# Reviewing a minibinder for a Trametes RNase III domain-containing protein

The target is an RNase III domain-containing protein from Trametes.

Target sequence: MPIPTAPALPGDALLEIFVHPASIPANQQTDPNNKFSDGRRLAFLGQKMTELAYMDAMSEKWPNVQAIQLQTLVNSTIHGFMEKCVNAYRWKERVRGFPQNVDILHDHEEAYRLFRAYAGAVYVEHGYDILKSWIKDLTLL

Starting binder: SNLSPAARELIEEAQDMVRELFEIVLDAEDFDFAADRLKSIRVYLLEVYREYRAENGLDDAEGIEAAEEEVSEMAEDLIEELRDLLNERAQ

The predicted pose of the binder on its target:
Amino acid sequence: MPIPTAPALPGDALLEIFVHPASIPANQQTDPNNKFSDGRRLAFLGQKMTELAYMDAMSEKWPNVQAIQLQTLVNSTIHGFMEKCVNAYRWKERVRGFPQNVDILHDHEEAYRLFRAYAGAVYVEHGYDILKSWIKDLTLL
Amino acid sequence: SNLSPAARELIEEAQDMVRELFEIVLDAEDFDFAADRLKSIRVYLLEVYREYRAENGLDDAEGIEAAEEEVSEMAEDLIEELRDLLNERAQ
Repeated sequence: MPIPTAPALPGDALLEIFVHPASIPANQQTDPNNKFSDGRRLAFLGQKMTELAYMDAMSEKWPNVQAIQLQTLVNSTIHGFMEKCVNAYRWKERVRGFPQNVDILHDHEEAYRLFRAYAGAVYVEHGYDILKSWIKDLTLL
Repeated sequence: SNLSPAARELIEEAQDMVRELFEIVLDAEDFDFAADRLKSIRVYLLEVYREYRAENGLDDAEGIEAAEEEVSEMAEDLIEELRDLLNERAQ
């Protein structure tokens, strides 16, 4: 099954997502004229929204898993899920502004950041229902 | 051991929950999901340990690297155990 097409995002969002954290000053201010500013905020927001959507998908896939086990199921599987998707989209190849000594293609933390930032931008641009539907489709890979 | 008794007990309890969930997945015969999930176990157990340290005010304590190496070894032992179980149950 081919990977679902990721929800479309405007150029302002793509610029925030695909800039490596090393190129961003630690004290950089959020730009109130850009709803996707900045990539760190997007990744934090996306972390929370991805966890919710993924938990929703896992509860549907495993309806007999009890509540305490559902939290463990999500927490013990979500990082592999994110990295699998990022690799399938080849998003690490789009990252700009990283130091030359960084092996970006084998950087697991960058995969998690990319997925979270993209998911945050999808939430900001399209809302939770579209984010949820996309993530559910991704869990079928 | 580089883990306090409390930390070790916590990691062992997390391992038991992972085993229980793995049995549920194997009973449902979703062997691809089971195989994919082996890849996340080490990251998960390290996160459990890091949260334990944060909750107990141990974030910058000396010996974190050695403790995390021990957690990783415990995770790899579990992964090997579950891979053997998966292979047995799949054929």

All structures and outcomes here are computed, and none is measured by experiment.

## A28→E and I41→L

The binder bearing A28→E and I41→L is predicted to engage the target far less tightly than the baseline, the starting design. Binder A28, in helix 1, rests against target W62, while I41, in helix 2, only grazes target S76. The variant has no reliable placement. A charged glutamate may suit the tryptophan ring poorly, though the swaps cannot be separated.

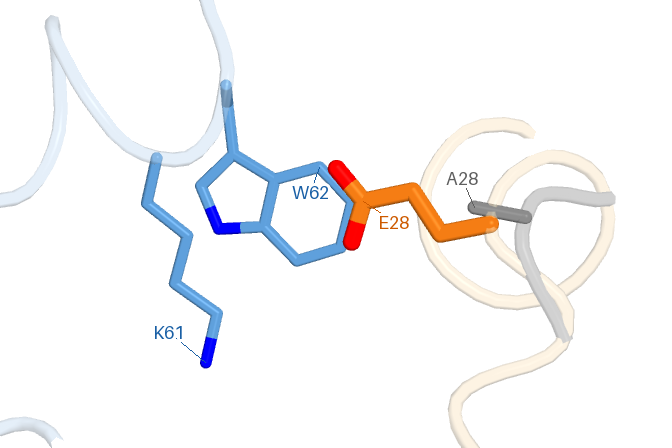
A28→E overlaid on the baseline pose near target K61 and W62, with the old side chain gray, the new one orange and target residues blue. Each close-up shows one of several predicted models, with close polar atoms joined by dashes; the discussion ignores those that don't recur across predictions.

## L21→F and Y44→K

Once L21→F and Y44→K are introduced, the predicted interaction weakens sharply. In the baseline, L21 of helix 1 nestles against target Q69, T72 and L73, and Y44 of helix 2 covers target T72, N75 and S76. No dependable pose emerges. Phenylalanine may crowd the first site, and lysine lacks a flat ring for the second.

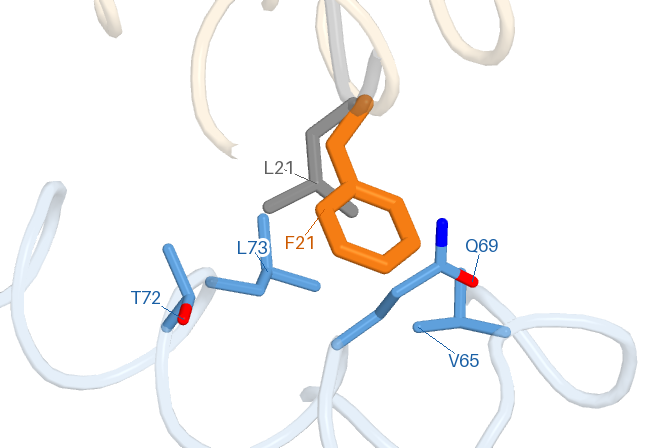
L21→F overlaid on the baseline pose near target V65, Q69, T72 and L73.

## E20→D and F33→M

Carrying E20→D and F33→M, the binder forms a much weaker modelled interaction. E20, in helix 1, hydrogen-bonds to target Q69, and F33, in helix 2, meets a largely nonpolar patch of target M58, W62, L73 and T77. The variant's position is uncertain. Aspartate may fall short of Q69, and flexible methionine may fit the patch less snugly.

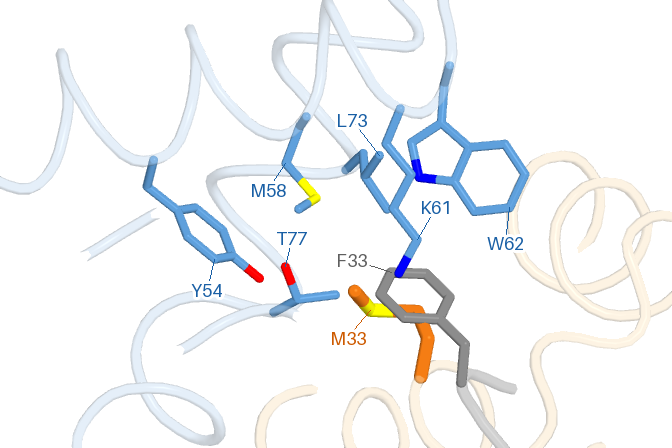
F33→M with target Y54, M58, K61, W62, L73 and T77.

## F33→W and D36→V

With F33→W and D36→V applied, predicted binding is reduced. Tryptophan brings a larger ring to the same patch, while valine cannot keep the salt bridge between D36, in helix 2, and target K84. Either could matter, but the model offers no trustworthy arrangement to inspect.

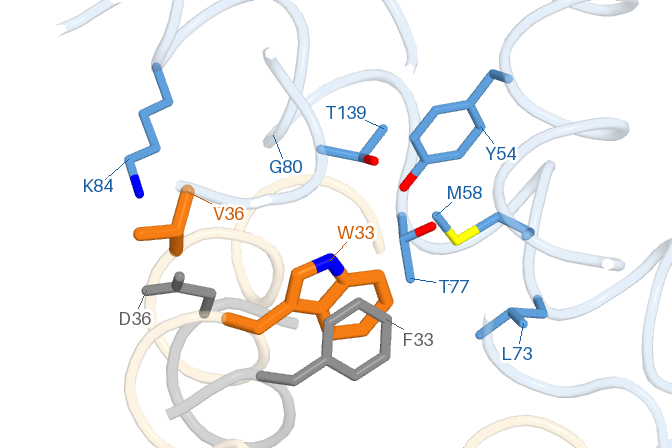
F33→W and D36→V with target residues including M58, L73, T77 and K84.

## F33→I and E47→Q

The pairing of F33→I and E47→Q seems to hurt predicted binding badly. Isoleucine branches close to the backbone, which may be awkward against the target's M58 and W62 patch. Glutamine removes the charge from E47, the helix 2 residue that hydrogen-bonds to target H79. Without a credible pose, both explanations remain tentative.

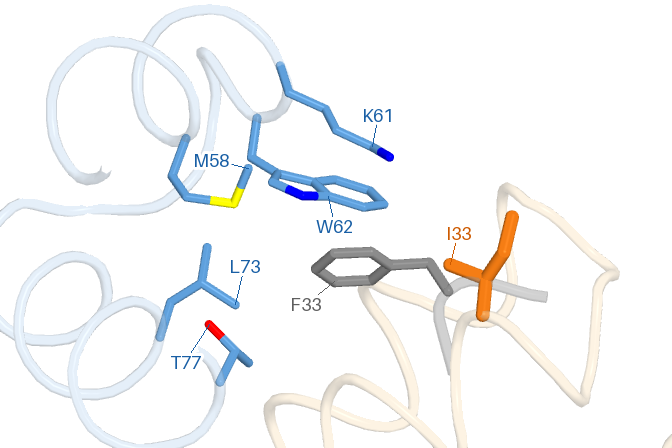
F33→I overlaid on the baseline pose near target M58, K61, W62, L73 and T77.

## S40→N and I41→V

The binder bearing S40→N and I41→V is expected to hold the target less tightly than the baseline does. S40, in helix 2, lies against target T77 and hydrogen-bonds to the backbone of target G80, whereas I41 is peripheral. The variant docks unreliably, perhaps because asparagine needs more room than this close backbone approach allows.

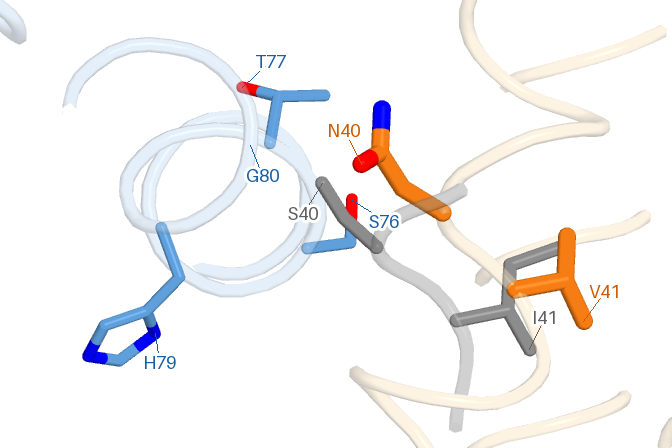
S40→N and I41→V with target S76, T77, H79 and G80.

## I24→M and V43→P

Once I24→M and V43→P are introduced, the modelled interaction strengthens. I24, in helix 1, only brushes target V65 and Q69, but methionine settles against target W62 and V65. In helix 2, proline keeps valine's contact with target H79. Methionine's longer nonpolar reach is a plausible cause, although neither swap is tested alone. Both enter the baseline.

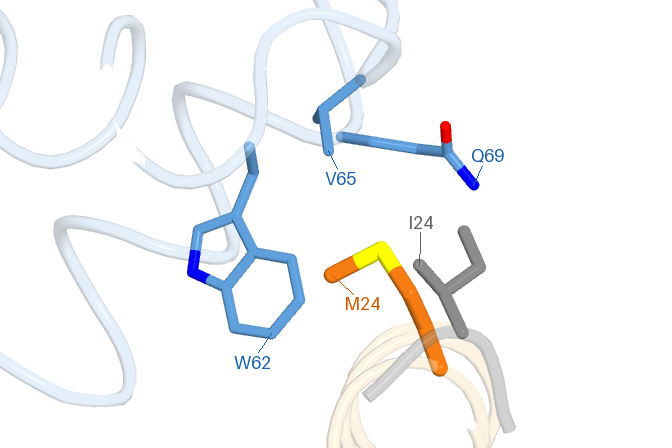
I24→M with target W62, V65 and Q69.

## V25→Q and A28→L

Carrying V25→Q and A28→L, the binder is predicted to interact far more weakly than the new baseline. Both helix 1 positions press on target W62, and the variant finds no convincing placement. Glutamine adds polarity and leucine adds bulk where compact nonpolar side chains appear to fit.

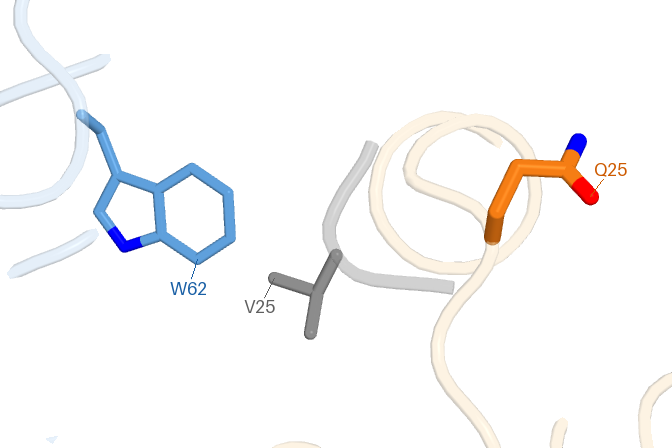
V25→Q overlaid on the baseline pose beside target W62.

## A28→I and D36→Y

With A28→I and D36→Y applied, computed binding is greatly reduced. Isoleucine enlarges the residue facing target W62, and tyrosine removes the charge through which D36 pairs with target K84. The pose is unresolved, so crowding and loss of the salt bridge both remain candidates.

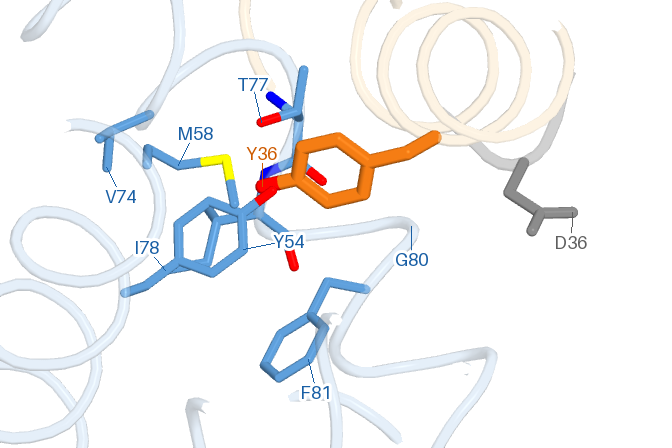
D36→Y overlaid on the baseline pose near target residues including Y54, T77, G80 and F81.

## K39→R and S40→H

Combining K39→R and S40→H seems to do heavy damage to predicted binding. K39, in helix 2, touches target G80. In this baseline, S40 tucks against target S76, T77 and H79 and hydrogen-bonds to the backbone of T77, H79 and G80. No reliable pose results. Arginine preserves the charge, so histidine's bulk in that tight space is the likelier culprit.

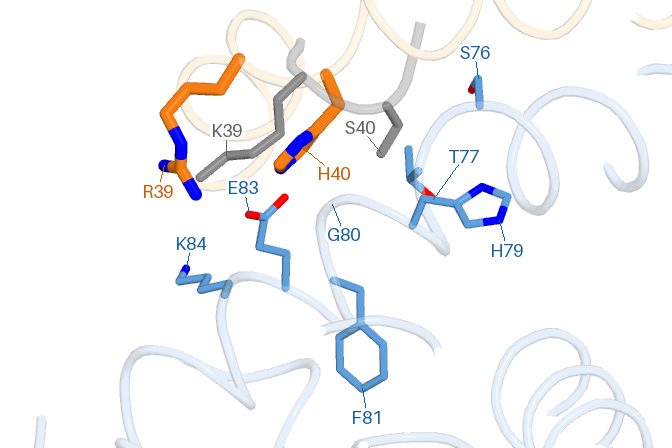
K39→R and S40→H with target residues including S76, T77, H79 and G80.

## D32→A and R37→F

The binder bearing D32→A and R37→F is predicted to engage the target far more tightly than the baseline. Both lie in helix 2, where position 32 makes no lasting target contact before or after. R37 hydrogen-bonds to target Y54 and the T77 backbone and leans on T77 and F81. Phenylalanine gives up those bonds and lies against target S76 and T77.

A rigid ring may cover this surface at less cost than a charged side chain that must shed water, though D32→A could contribute indirectly. Both swaps are carried forward.

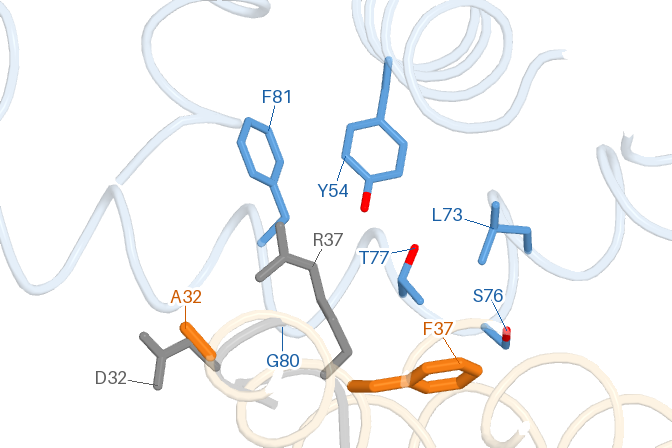
R37→F and D32→A with target residues including Y54, S76, T77 and F81.

## D36→E and Y44→F

Once D36→E and Y44→F are introduced, the computed interaction weakens greatly. Glutamate still touches target K84 but loses the salt bridge, suggesting that geometry matters as well as charge. Phenylalanine keeps tyrosine's contacts with target N75 and S76, so the contacts do not reveal whether the missing hydroxyl matters.

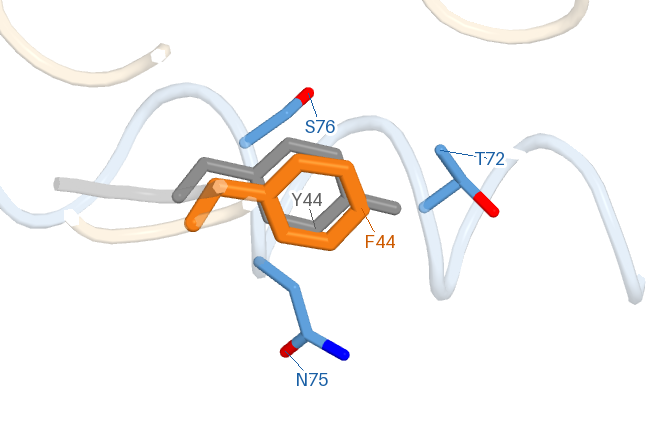
Y44→F with target T72, N75 and S76.

## L21→P and F33→Y

Carrying L21→P and F33→Y, the binder forms a far weaker predicted interaction than the baseline. Proline retains leucine's contacts with target T72 and L73 but may strain helix 1. F33 sits firmly on target M58, L73 and T77, whereas tyrosine only skims the patch, possibly because its hydroxyl fits poorly. New contacts elsewhere, including binder F37 with target L73, do not compensate.

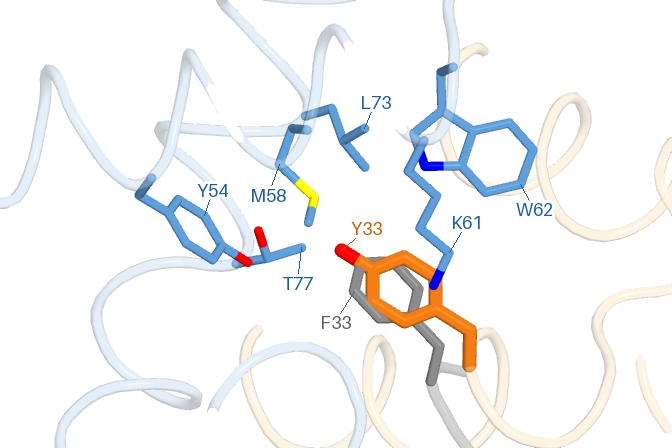
F33→Y with target Y54, M58, K61, W62, L73 and T77.

## F33→L and A90→L

With F33→L and A90→L applied, predicted binding is enhanced. L33 meets target W62 and T77, where phenylalanine met M58, L73 and T77. Binder F37 gains target L73, and binder D36 shifts its packing from target K84 to G80 and F81 while keeping the salt bridge.

Leucine may let its neighbours seat better. Position 90, in helix 3, has no persistent target contact either way, but an indirect effect is not excluded. Both swaps join the baseline.

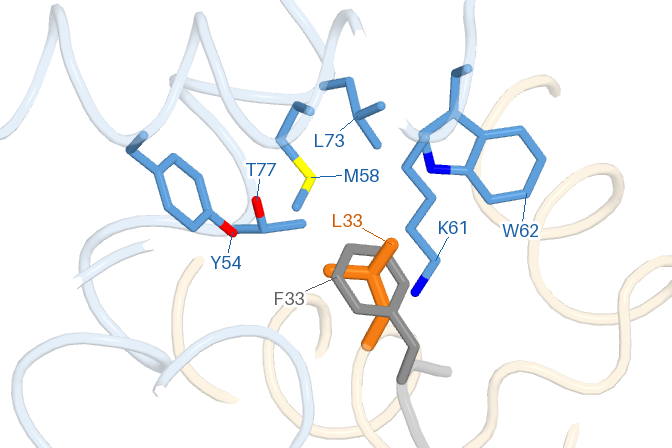
F33→L with target Y54, M58, K61, W62, L73 and T77.

## A6→E and L33→Q

Together, A6→E and L33→Q seem to hurt modelled binding severely. Position 6, in helix 1, stays clear of the target. Glutamine exchanges leucine's packing against target W62 and T77 for hydrogen bonds to K61 and W62, while binder D36 picks up target T77. Those polar bonds probably cannot repay the lost nonpolar cover.

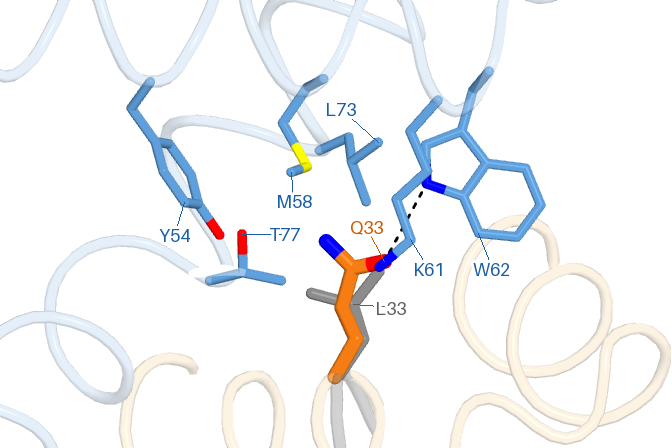
L33→Q with target Y54, M58, K61, W62, L73 and T77.

## S40→N and Y44→V

The binder bearing S40→N and Y44→V is expected to grip the target far less tightly than the baseline. Asparagine trades serine's hydrogen bonds to the backbone of target T77, H79 and G80 for a bond to the S76 backbone. Valine keeps target T72 but loses N75 and S76.

Binder M17 and E20 gain target Q69, and L33 gains L73, but M24 leaves target W62 and D36 leaves G80 and F81. The binder appears to shift into a poorer fit.

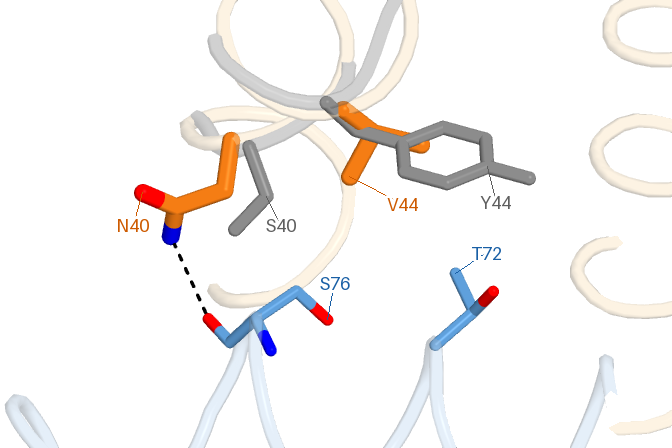
S40→N and Y44→V near target T72 and S76, with the old binder overlaid on the new pose.

## A28→L and E47→K

Once A28→L and E47→K are introduced, the predicted interaction weakens drastically. Leucine again adds bulk beside target W62, and lysine reverses the charge of the residue that hydrogen-bonds to target H79. The complex is too uncertain to show which matters more.

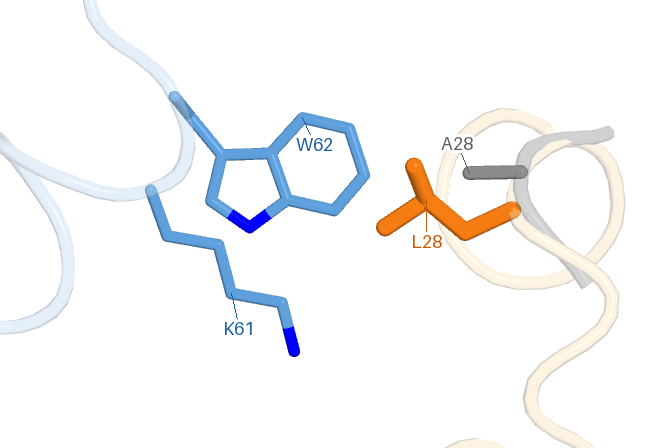
A28→L overlaid on the baseline pose near target K61 and W62.

## A28→L and R42→T

Carrying A28→L and R42→T, the binder forms a much weaker computed interaction than the baseline, and its placement is unreliable. R42, in helix 2, has no sustained target contact, which points toward crowding of target W62 by leucine. Threonine could also unsettle the helix, but every variant that enlarges A28 fares much worse.

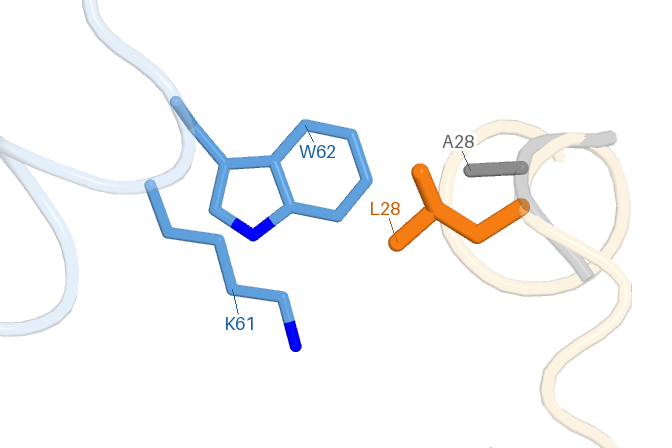
A28→L overlaid on the baseline pose beside target K61 and W62.

## The final design

The best design carries I24→M, D32→A, F33→L, R37→F, V43→P and A90→L. It is predicted to bind far better than the starting design, with a confidently modelled interface.

Final binder: SNLSPAARELIEEAQDMVRELFEMVLDAEDFALAADFLKSIRPYLLEVYREYRAENGLDDAEGIEAAEEEVSEMAEDLIEELRDLLNERLQ

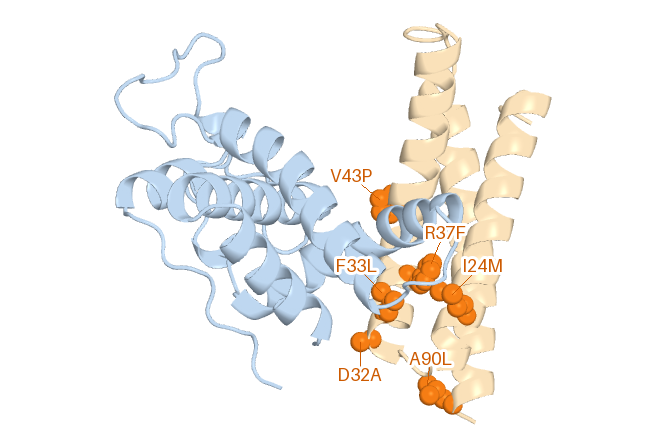
The whole final complex, with the target pale blue, the binder pale orange and side chains that differ from the start as orange spheres.

## What this target wants

The predictions favor nonpolar cover from binder helix 1: M17 on target I68 and T72, L21 on Q69, T72 and L73, and M24, V25 and a small A28 around W62. In helix 2, they favor L33 against target W62 and T77, F37 against L73, S76 and T77, and Y44 across T72, N75 and S76. P43 is accommodated beside target H79.

The favored polar contacts look precise. A small S40 bonds to the backbone of target T77, H79 and G80. Binder D30, in a loop, pairs with target K61, D36 pairs with K84, and E47 hydrogen-bonds to H79.

The predictions argue against enlarging A28 or S40, putting polar groups at 25 or 33, and replacing L21, D36, Y44 or E47. Nonpolar character alone may not suffice at 33, since variants with methionine, isoleucine or tryptophan all lose ground. Because every variant combines swaps, these preferences are inferences, best supported where different pairings agree.